Mutating a minibinder against an Enterococcus PTS IIA component

The binder covers a surface made of a loop bearing an exposed tyrosine, the helix that follows it and a neighboring strand, along with a few residues from elsewhere in the fold. This surface belongs to the IIA component of a mannose/fructose/sorbose family phosphotransferase system (PTS) from Enterococcus.

Target sequence: MYEIIIASHGPLASAMKESLSFFFPENDLYTVEIDQSGIEQFHVKMQETMEQLQEQPLLIFTDLLYGTPFNVAAKCAGEYAKEFEIIAGVNLPCLVEAVNLRKQQQSLKQAVPQLLTAGALSTFTQQVKLRTNEDDE

The starting design is a 63-residue minibinder that meets the target with its first and third helices and both ends of its chain.

Starting sequence: SVMSSLSKPEYDRILKRRLVKAAKHDKRNFPDIFGDSDGSDEEYQALFSAMTIDELIEYAAKI

Here is the predicted structure of the unmutated complex.
């Protein structure tokens, strides 16, 4: 269905893929990481990855909304992807849901709103309020 | 669908708006990297809007 790319500063993408292996040993995710080789080599790697996967919709996660992984991914996706979305601020809950929804054969359009919910941060206090169904201002 | 139906000029216009917003954000929030932001919002808007997409990406590449 959709292919999953994780793009990050340094080894965060690979570390998240490794952590995800606790839940999905064969998770078919692609990682593109900017390192000291710089933006040119990152751009080439991103382009090559998207060209390899371009027959499928692309779901691209980035570490930061304001950062080189996001900017390069957006430029490359505009040139090489037929259908895509970029979600900044990736976390492990969001990735778990992305793999699950793909296994359920959901389209990219169906998956994205659910991913935004799954990736939302929670607090201990908020979880207590949601459990009691109280709405504090 | 998500991003599948825009012409390239239309997509590039949206992308440039996003990159200009990102450059202004970076200038404001990372003065140790991008220098102090003593100019007005309008001055920075004009500065970054005059850049190409490639120039904006290169400007932001420090982050």
């Amino acid at each position: 269905m959709y292919e999953i790319i994780i793009a990050s500063h340094g080894p965060l993408a690979s570390a998240m893929k490794e952590s995800l292996s606790f839940f999905f040993p064969e998770n078919d995710l692609y990682t593109v990481e900017i390192d000291q080789s710089g933006i040119e080599q990152f751009h080439v790697k991103m382009q090559e990855t998207m060209e390899q996967l371009q027959e499928q919709p692309l779901l691209i996660f980035t570490d930061l909304l304001y950062g080189t992984p996001f900017n390069v991914a957006a430029k490359c996706a505009g040139e090489y992807a037929k259908e895509f979305e970029i979600i900044a601020g990736v976390n492990l809950p969001c990735l778990v849901e992305a793999v699950n929804l793909r296994k359920q054969q959901q389209s990219l359009k169906q998956a994205v709103p659910q991913l935004l919910t799954a990736g939302a941060l929670s607090t201990f206090t908020q979880q207590v309020k949601l459990r009691t169904n109280e709405d504090d201002e | 669908s998500v991003m599948s139906s825009l012409s390239k000029p239309e997509y590039d216009r949206i992308l440039k708006r996003r990159l200009v917003k990102a450059a202004k954000h970076d200038k404001r929030n990372f003065p140790d990297i991008f220098g102090d932001s003593d100019g007005s919002d309008e001055e920075y808007q004009a500065l970054f809007s005059a850049m190409t997409i490639d120039e904006l990406i290169e400007y932001a590449a420090k982050i």

All structures here are modeled, so every effect on binding is a prediction rather than a measurement. Each variant adds one mutation to the best design so far and is compared with that design. Target residues are identified as such, and all others belong to the binder.

1. What does L15D, in the first helix, do to the starting design? Predicted binding is far weaker. L15 rests against target K75, whereas the aspartate variant cannot be placed on the target with confidence. A short, charged side chain probably cannot replace leucine's nonpolar contact with the lysine's hydrocarbon stem, even though the charges are opposite.

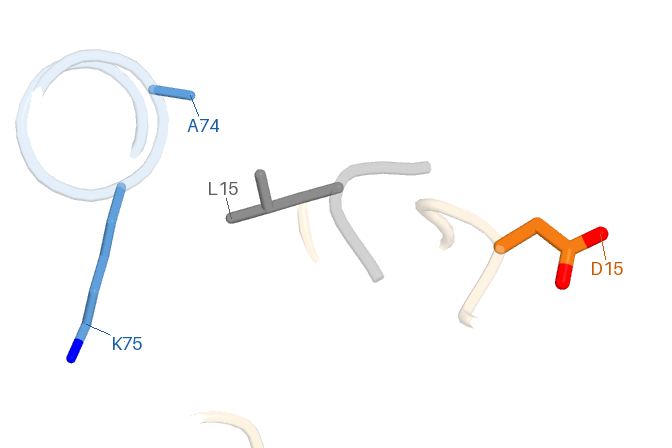
L15D is overlaid on the earlier design's pose near target A74 and K75, with the old side chain gray, the new one orange and target residues blue. These views use one predicted model apiece and draw its polar contacts as dashes; some don't hold up in repeat predictions, and the text doesn't count them.

2. How does A60L, at the end of the third helix, fare? It comes out about level in the prediction and is not kept. Alanine only grazes target T68 and N71, and leucine grazes N71 alone. Target Y66 gains a contact with R18 and loses one with H25. The extra bulk seems to find little to hold on to.

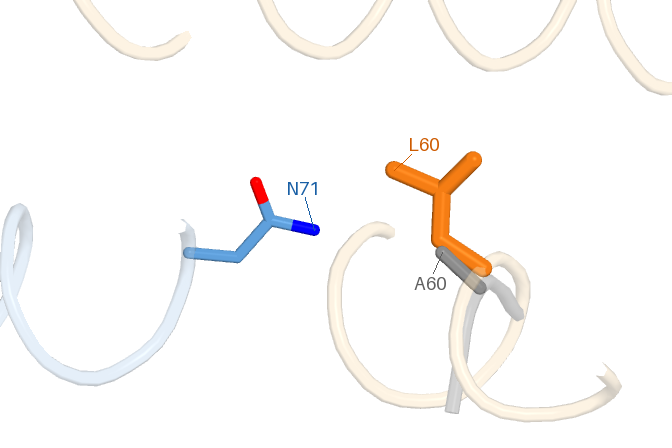
A60L is shown beside target N71.

3. What follows when D26N removes a charge from the first helix? The variant is expected to be a stronger binder, and D26N is carried forward. Aspartate hardly reaches target Y66, but asparagine forms a hydrogen bond to its backbone, and the backbone of A61 gains one to target T68. An amide can donate a hydrogen bond where a charged carboxylate cannot, which may explain the gain.

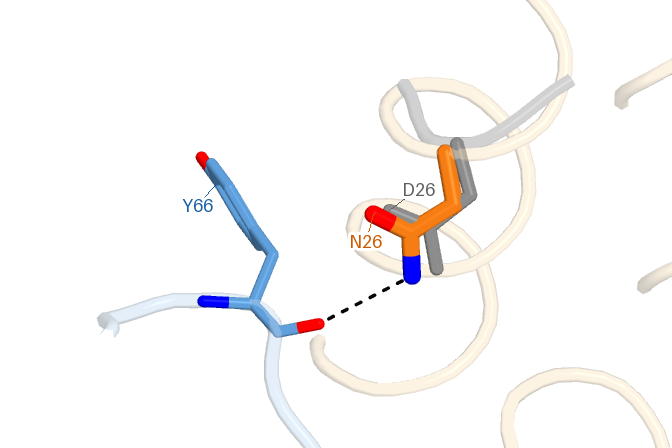
D26N is shown with target Y66.

4. What is the effect of an aromatic ring introduced by L15Y? The variant comes out behind in the prediction. Tyrosine keeps leucine's contacts with target A74 and K75 and adds a hydrogen bond to the backbone of target N71. R18 gains contacts with target L65 and F70, but A61 loses its bond to target T68. Together with L15D, this suggests a site suited to a medium-sized nonpolar side chain.

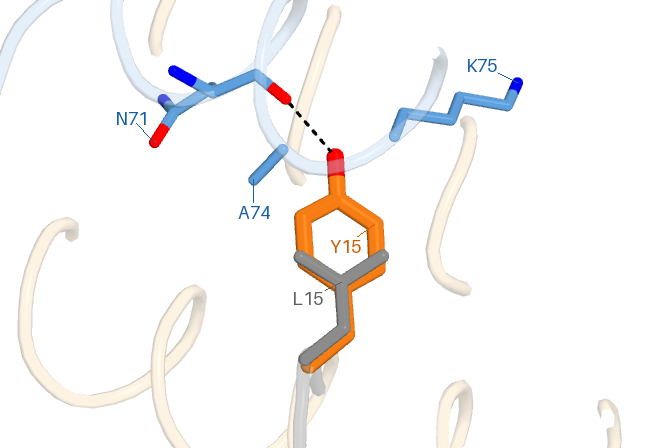
L15Y appears with target N71, A74 and K75.

5. Does M3L, in the N-terminal loop, make a difference? Predicted binding is about the same, so methionine stays. M3 lies against target F84 and shares a backbone hydrogen bond with it, while leucine only brushes it. V2 also loses target E83, L108 and K109, as R18 picks up target L65 and F70. Either these changes offset each other or the tail contributes little.

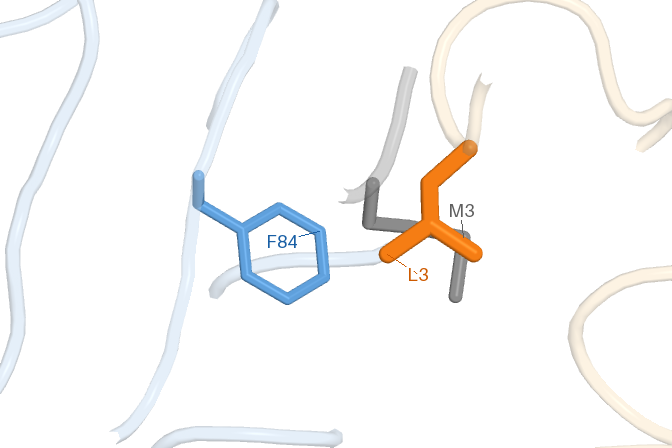
M3L is shown next to target F84.

6. What happens when E58V puts a nonpolar residue on the third helix? The variant is expected to bind about equally well and is set aside. Glutamate has only a glancing contact with target I39, and valine has no consistent partner. R18 gains contacts with target L65, Y66 and F70 without evident benefit. Position 58 appears peripheral.

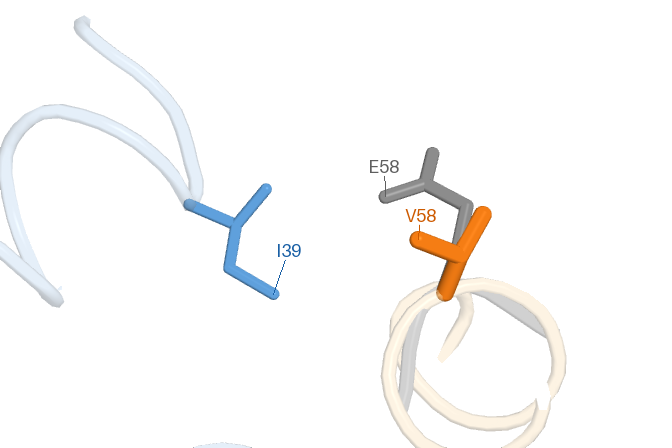
E58V is shown with target I39.

7. How does the design respond to I63Q at its C-terminus? Predicted binding is weaker. The backbone of I63 forms a hydrogen bond to target H9, whereas glutamine merely skims target H9 and T68. A61 loses its bond to target T68, although R18 gains target L65 and F70. Isoleucine may help seat the end of the chain so that its backbone can bond.

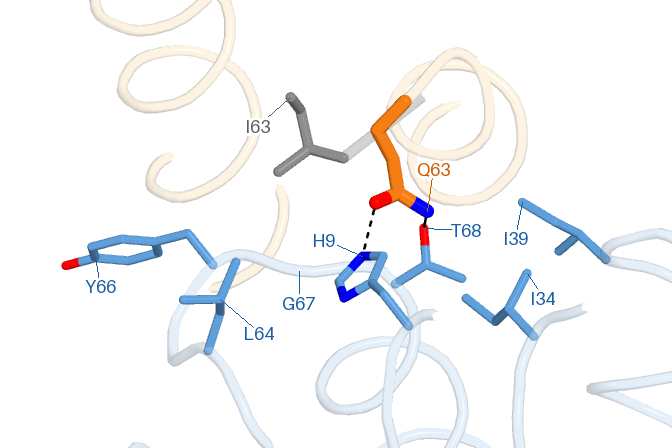
I63Q is shown among target residues including H9, I39, Y66 and T68.

8. Where does the charge reversal R17E, in the first helix, leave the design? It comes out ahead in the prediction, and R17E joins D26N in the best design so far. Neither residue touches the target consistently, so contacts do not explain the result. One possibility is that glutamate steadies the helix by pairing with the binder's own R13 and K21, each about a turn away.

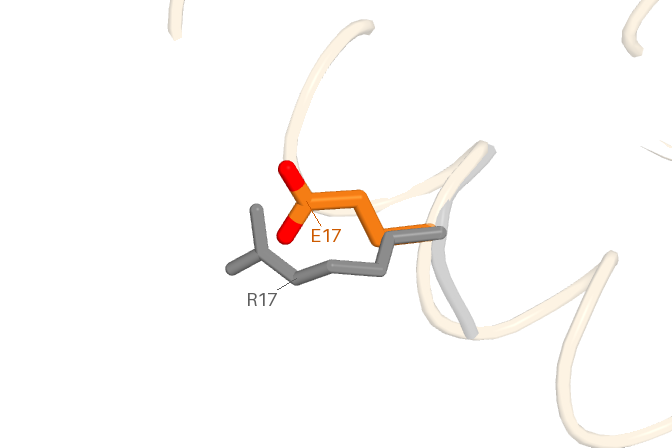
R17E is shown with no target residue near enough to draw.

9. What about R18Y, one position along? Predicted binding is stronger, and this mutation is also carried forward. In the best design so far, arginine lies against target F70 alone. Tyrosine fits against target Y66, F70 and N71 and forms hydrogen bonds to N71 and the Y66 backbone. A rigid ring tipped with a hydroxyl seems well matched to this mix of aromatic and polar groups.

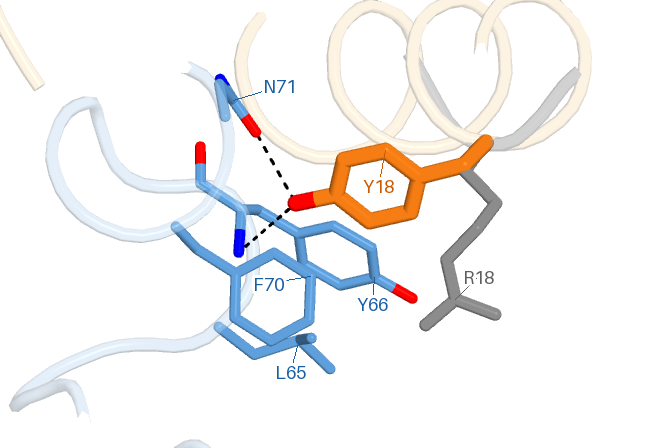
R18Y appears with target L65, Y66, F70 and N71.

10. Does it matter if I63L swaps the terminal residue for its isomer? The variant is expected to be a weaker binder. Both residues make the backbone hydrogen bond to target H9, so the contacts offer no explanation. Since glutamine also falls behind, isoleucine's particular shape may count for more than nonpolar character alone.

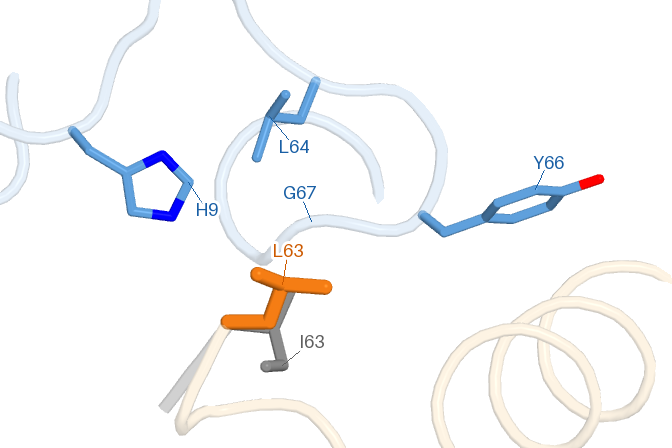
I63L is shown with target H9, L64, Y66 and G67.

11. What comes of A61Q, in the C-terminal loop? The prediction is essentially unchanged, and alanine is retained. Both residues touch target I39 and bond to target T68 through their backbone. Glutamine is presumably flexible enough to keep its extra atoms out of the way.

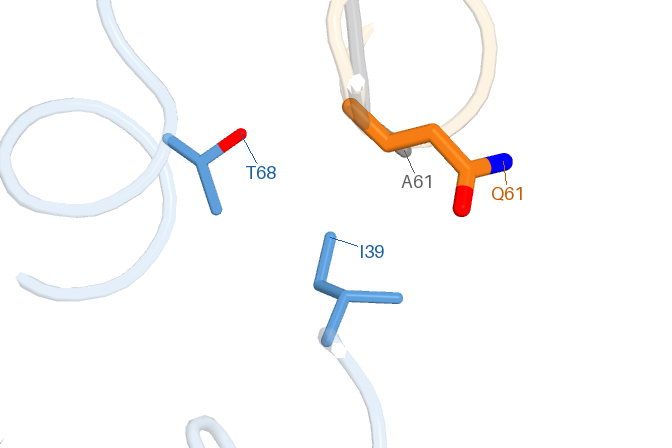
A61Q appears beside target I39 and T68.

12. How does L19H, in the first helix, compare with the best design so far? It comes out far behind in the prediction. Leucine sits against target N71, but histidine holds no lasting contact. The losses spread: V2 leaves target E85, A61 leaves target I39, and A60 loses its backbone hydrogen bond to target T68. A polar ring here may disturb how the whole binder sits.

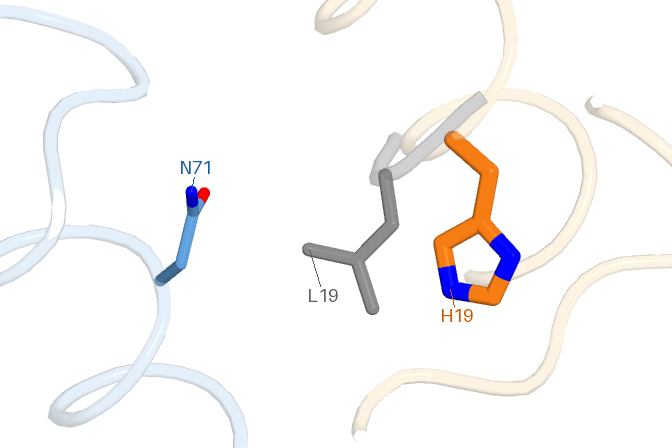
L19H is shown with target N71.

13. What does Y11R do near the start of the first helix? Predicted binding is much weaker. Tyrosine lies over target G78 and F84 and forms a hydrogen bond to the backbone of target A74, while arginine only bonds to the G78 backbone. I53 gains target K75, but V2 loses target E85 and K109, and M3 loses its bond to target F84. The flat ring probably both covers this patch and supports the nearby tail.

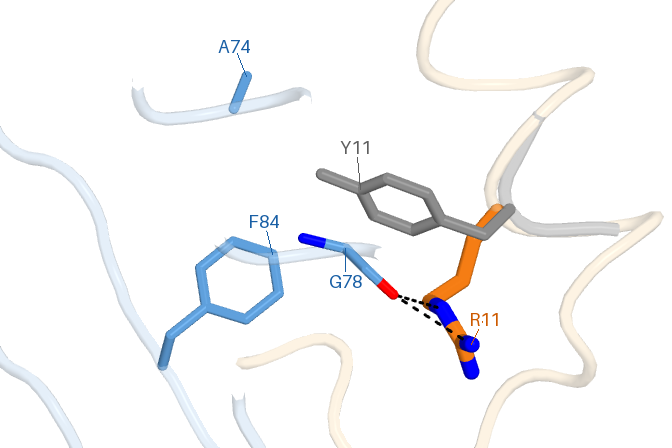
Y11R appears with target A74, G78 and F84.

14. What results when V2D places a charge near the N-terminus? The two designs are about even in the prediction, and valine stays. V2 touches target E83, E85, L108 and K109, and aspartate keeps none of these. M3 loses its bond to target F84 and S4 leaves target E83, while I63 gains target G67. As with M3L, the tail's contacts seem largely dispensable.

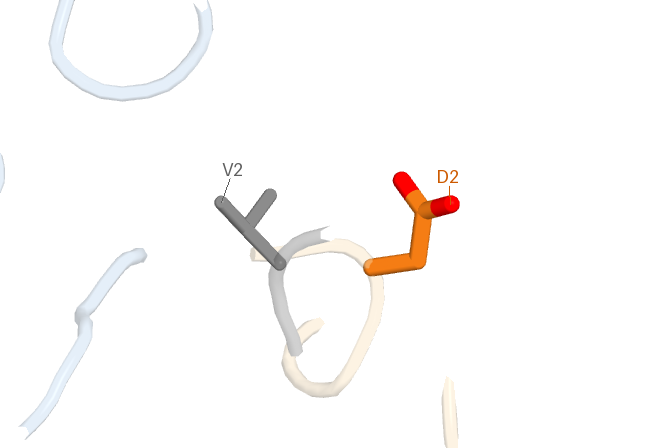
V2D is shown with the old binder overlaid on the new pose and no target residue close enough to draw.

15. How does enlarging a first-helix side chain with A22L turn out? The variant is expected to be a far weaker binder. Leucine touches target Y66 as alanine does, but K21 and H25 lose their contacts with that residue, and Y18 loses its hydrogen bond to it. New contacts from I53 to target K75 and from I57 to target N71 do not compensate. The added bulk likely wedges the helix away from the target loop.

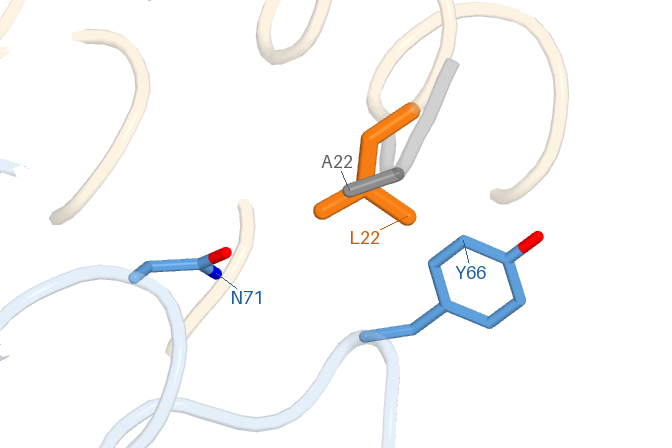
A22L is shown beside target Y66 and N71.

16. What does the flexible amide of L19Q bring? Predicted binding is far weaker. Glutamine trades leucine's packing against target N71 for a hydrogen bond to it, while the bonds from Y18 to target Y66 and from A60 to target T68 disappear. Taken with L19H, this suggests that position 19 needs nonpolar packing even though its partner is polar.

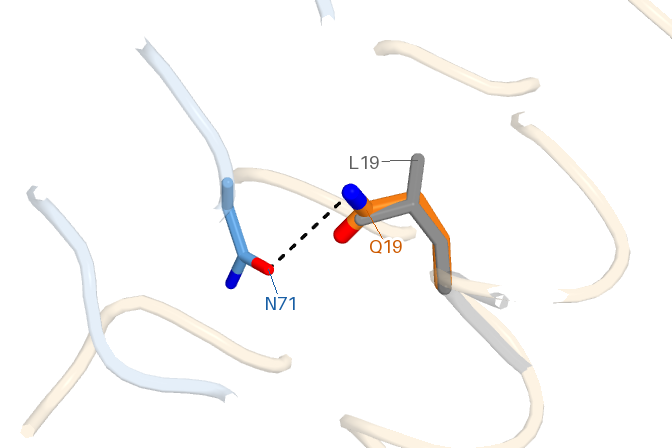
L19Q appears next to target N71.

17. Does I57L, in the third helix, shift the balance? Expected binding stays about where it was, and the mutation is not adopted. Leucine keeps isoleucine's contact with target K75 and adds target N71, while I53 also reaches that lysine. Either nonpolar shape appears to serve here.

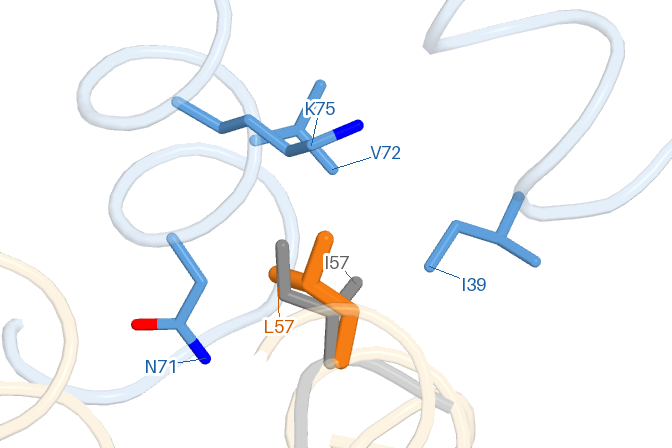
I57L is shown with target I39, N71, V72 and K75.

18. How does A61T affect the C-terminal loop? The variant comes out far behind in the prediction. Threonine retains alanine's contact with target I39 and its backbone bond to target T68, which leaves the drop unexplained. Because the larger glutamine is tolerated, size alone is an unlikely cause. Threonine's branching next to the backbone may instead strain the loop.

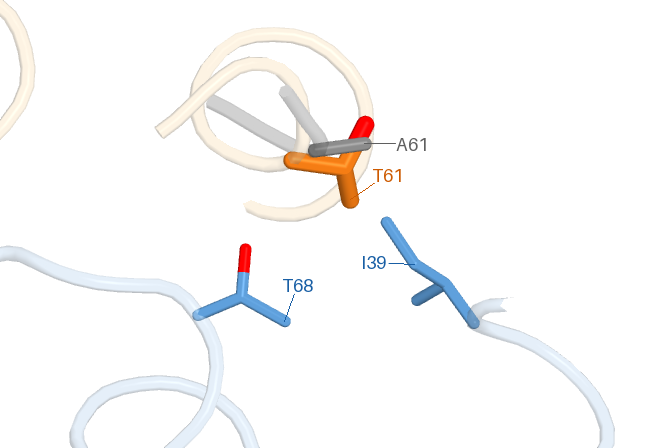
A61T appears with target I39 and T68.

19. What is the result of A22P, in the first helix? This is expected to be a much weaker binder. Proline, like alanine, touches target Y66, but Y18 loses both its packing and its hydrogen bond there and bonds to the backbone of target L65 instead. V2 loses target E85, and I57 gains target N71. Proline lacks the backbone NH that a helix uses and, like leucine, may upset a close fit that alanine allows.

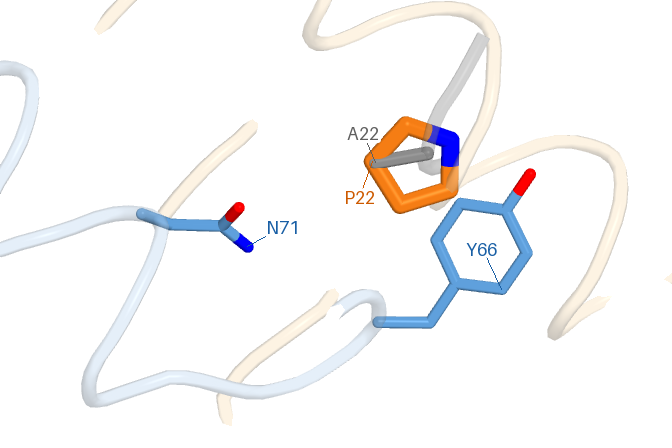
A22P is shown with target Y66 and N71.

The best design overall is D26N+R17E+R18Y. Its predicted binding is far stronger than that of the starting design, and its interface is modeled with confidence.

Final sequence: SVMSSLSKPEYDRILKEYLVKAAKHNKRNFPDIFGDSDGSDEEYQALFSAMTIDELIEYAAKI

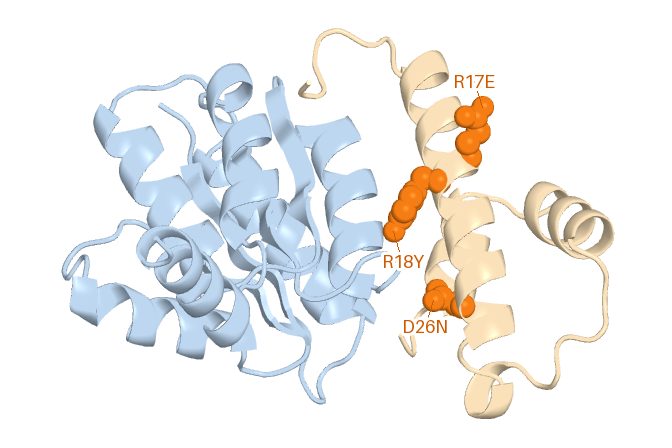
The whole final complex is shown with the target pale blue, the binder pale orange and the side chains of D26N+R17E+R18Y as orange spheres.

Against this target, the predictions favor a first helix fitted closely to the stretch from target Y66 to G78. Around target Y66, they prefer tyrosine at binder position 18 for both packing and hydrogen bonds, asparagine at 26 to bond with the target backbone, and a small alanine at 22, with K21 and H25 alongside. Leucine is favored at 19 against target N71 and at 15 against target A74 and K75, as is tyrosine at 11 over target G78 and F84. Glutamate is preferred to arginine at 17, although it has no steady partner on the target.

At the C-terminal end, the favored design bonds through its backbone to target T68 and H9, with isoleucine at 63 and alanine or glutamine at 61. Either isoleucine or leucine serves at 57. D54 forms a salt bridge with target K75, but no variant tests its worth. The mutations tried at 2, 3, 58 and 60 leave predicted binding about the same.

The predictions disfavor polar replacements for L19, aspartate or tyrosine at 15, arginine at 11, leucine or proline at 22, threonine at 61, and glutamine or leucine at 63. They also caution against judging a mutation by a new hydrogen bond alone: the added bonds accompany gains at 18 and 26, where the other contacts survive, and losses at 15 and 19, where existing bonds give way.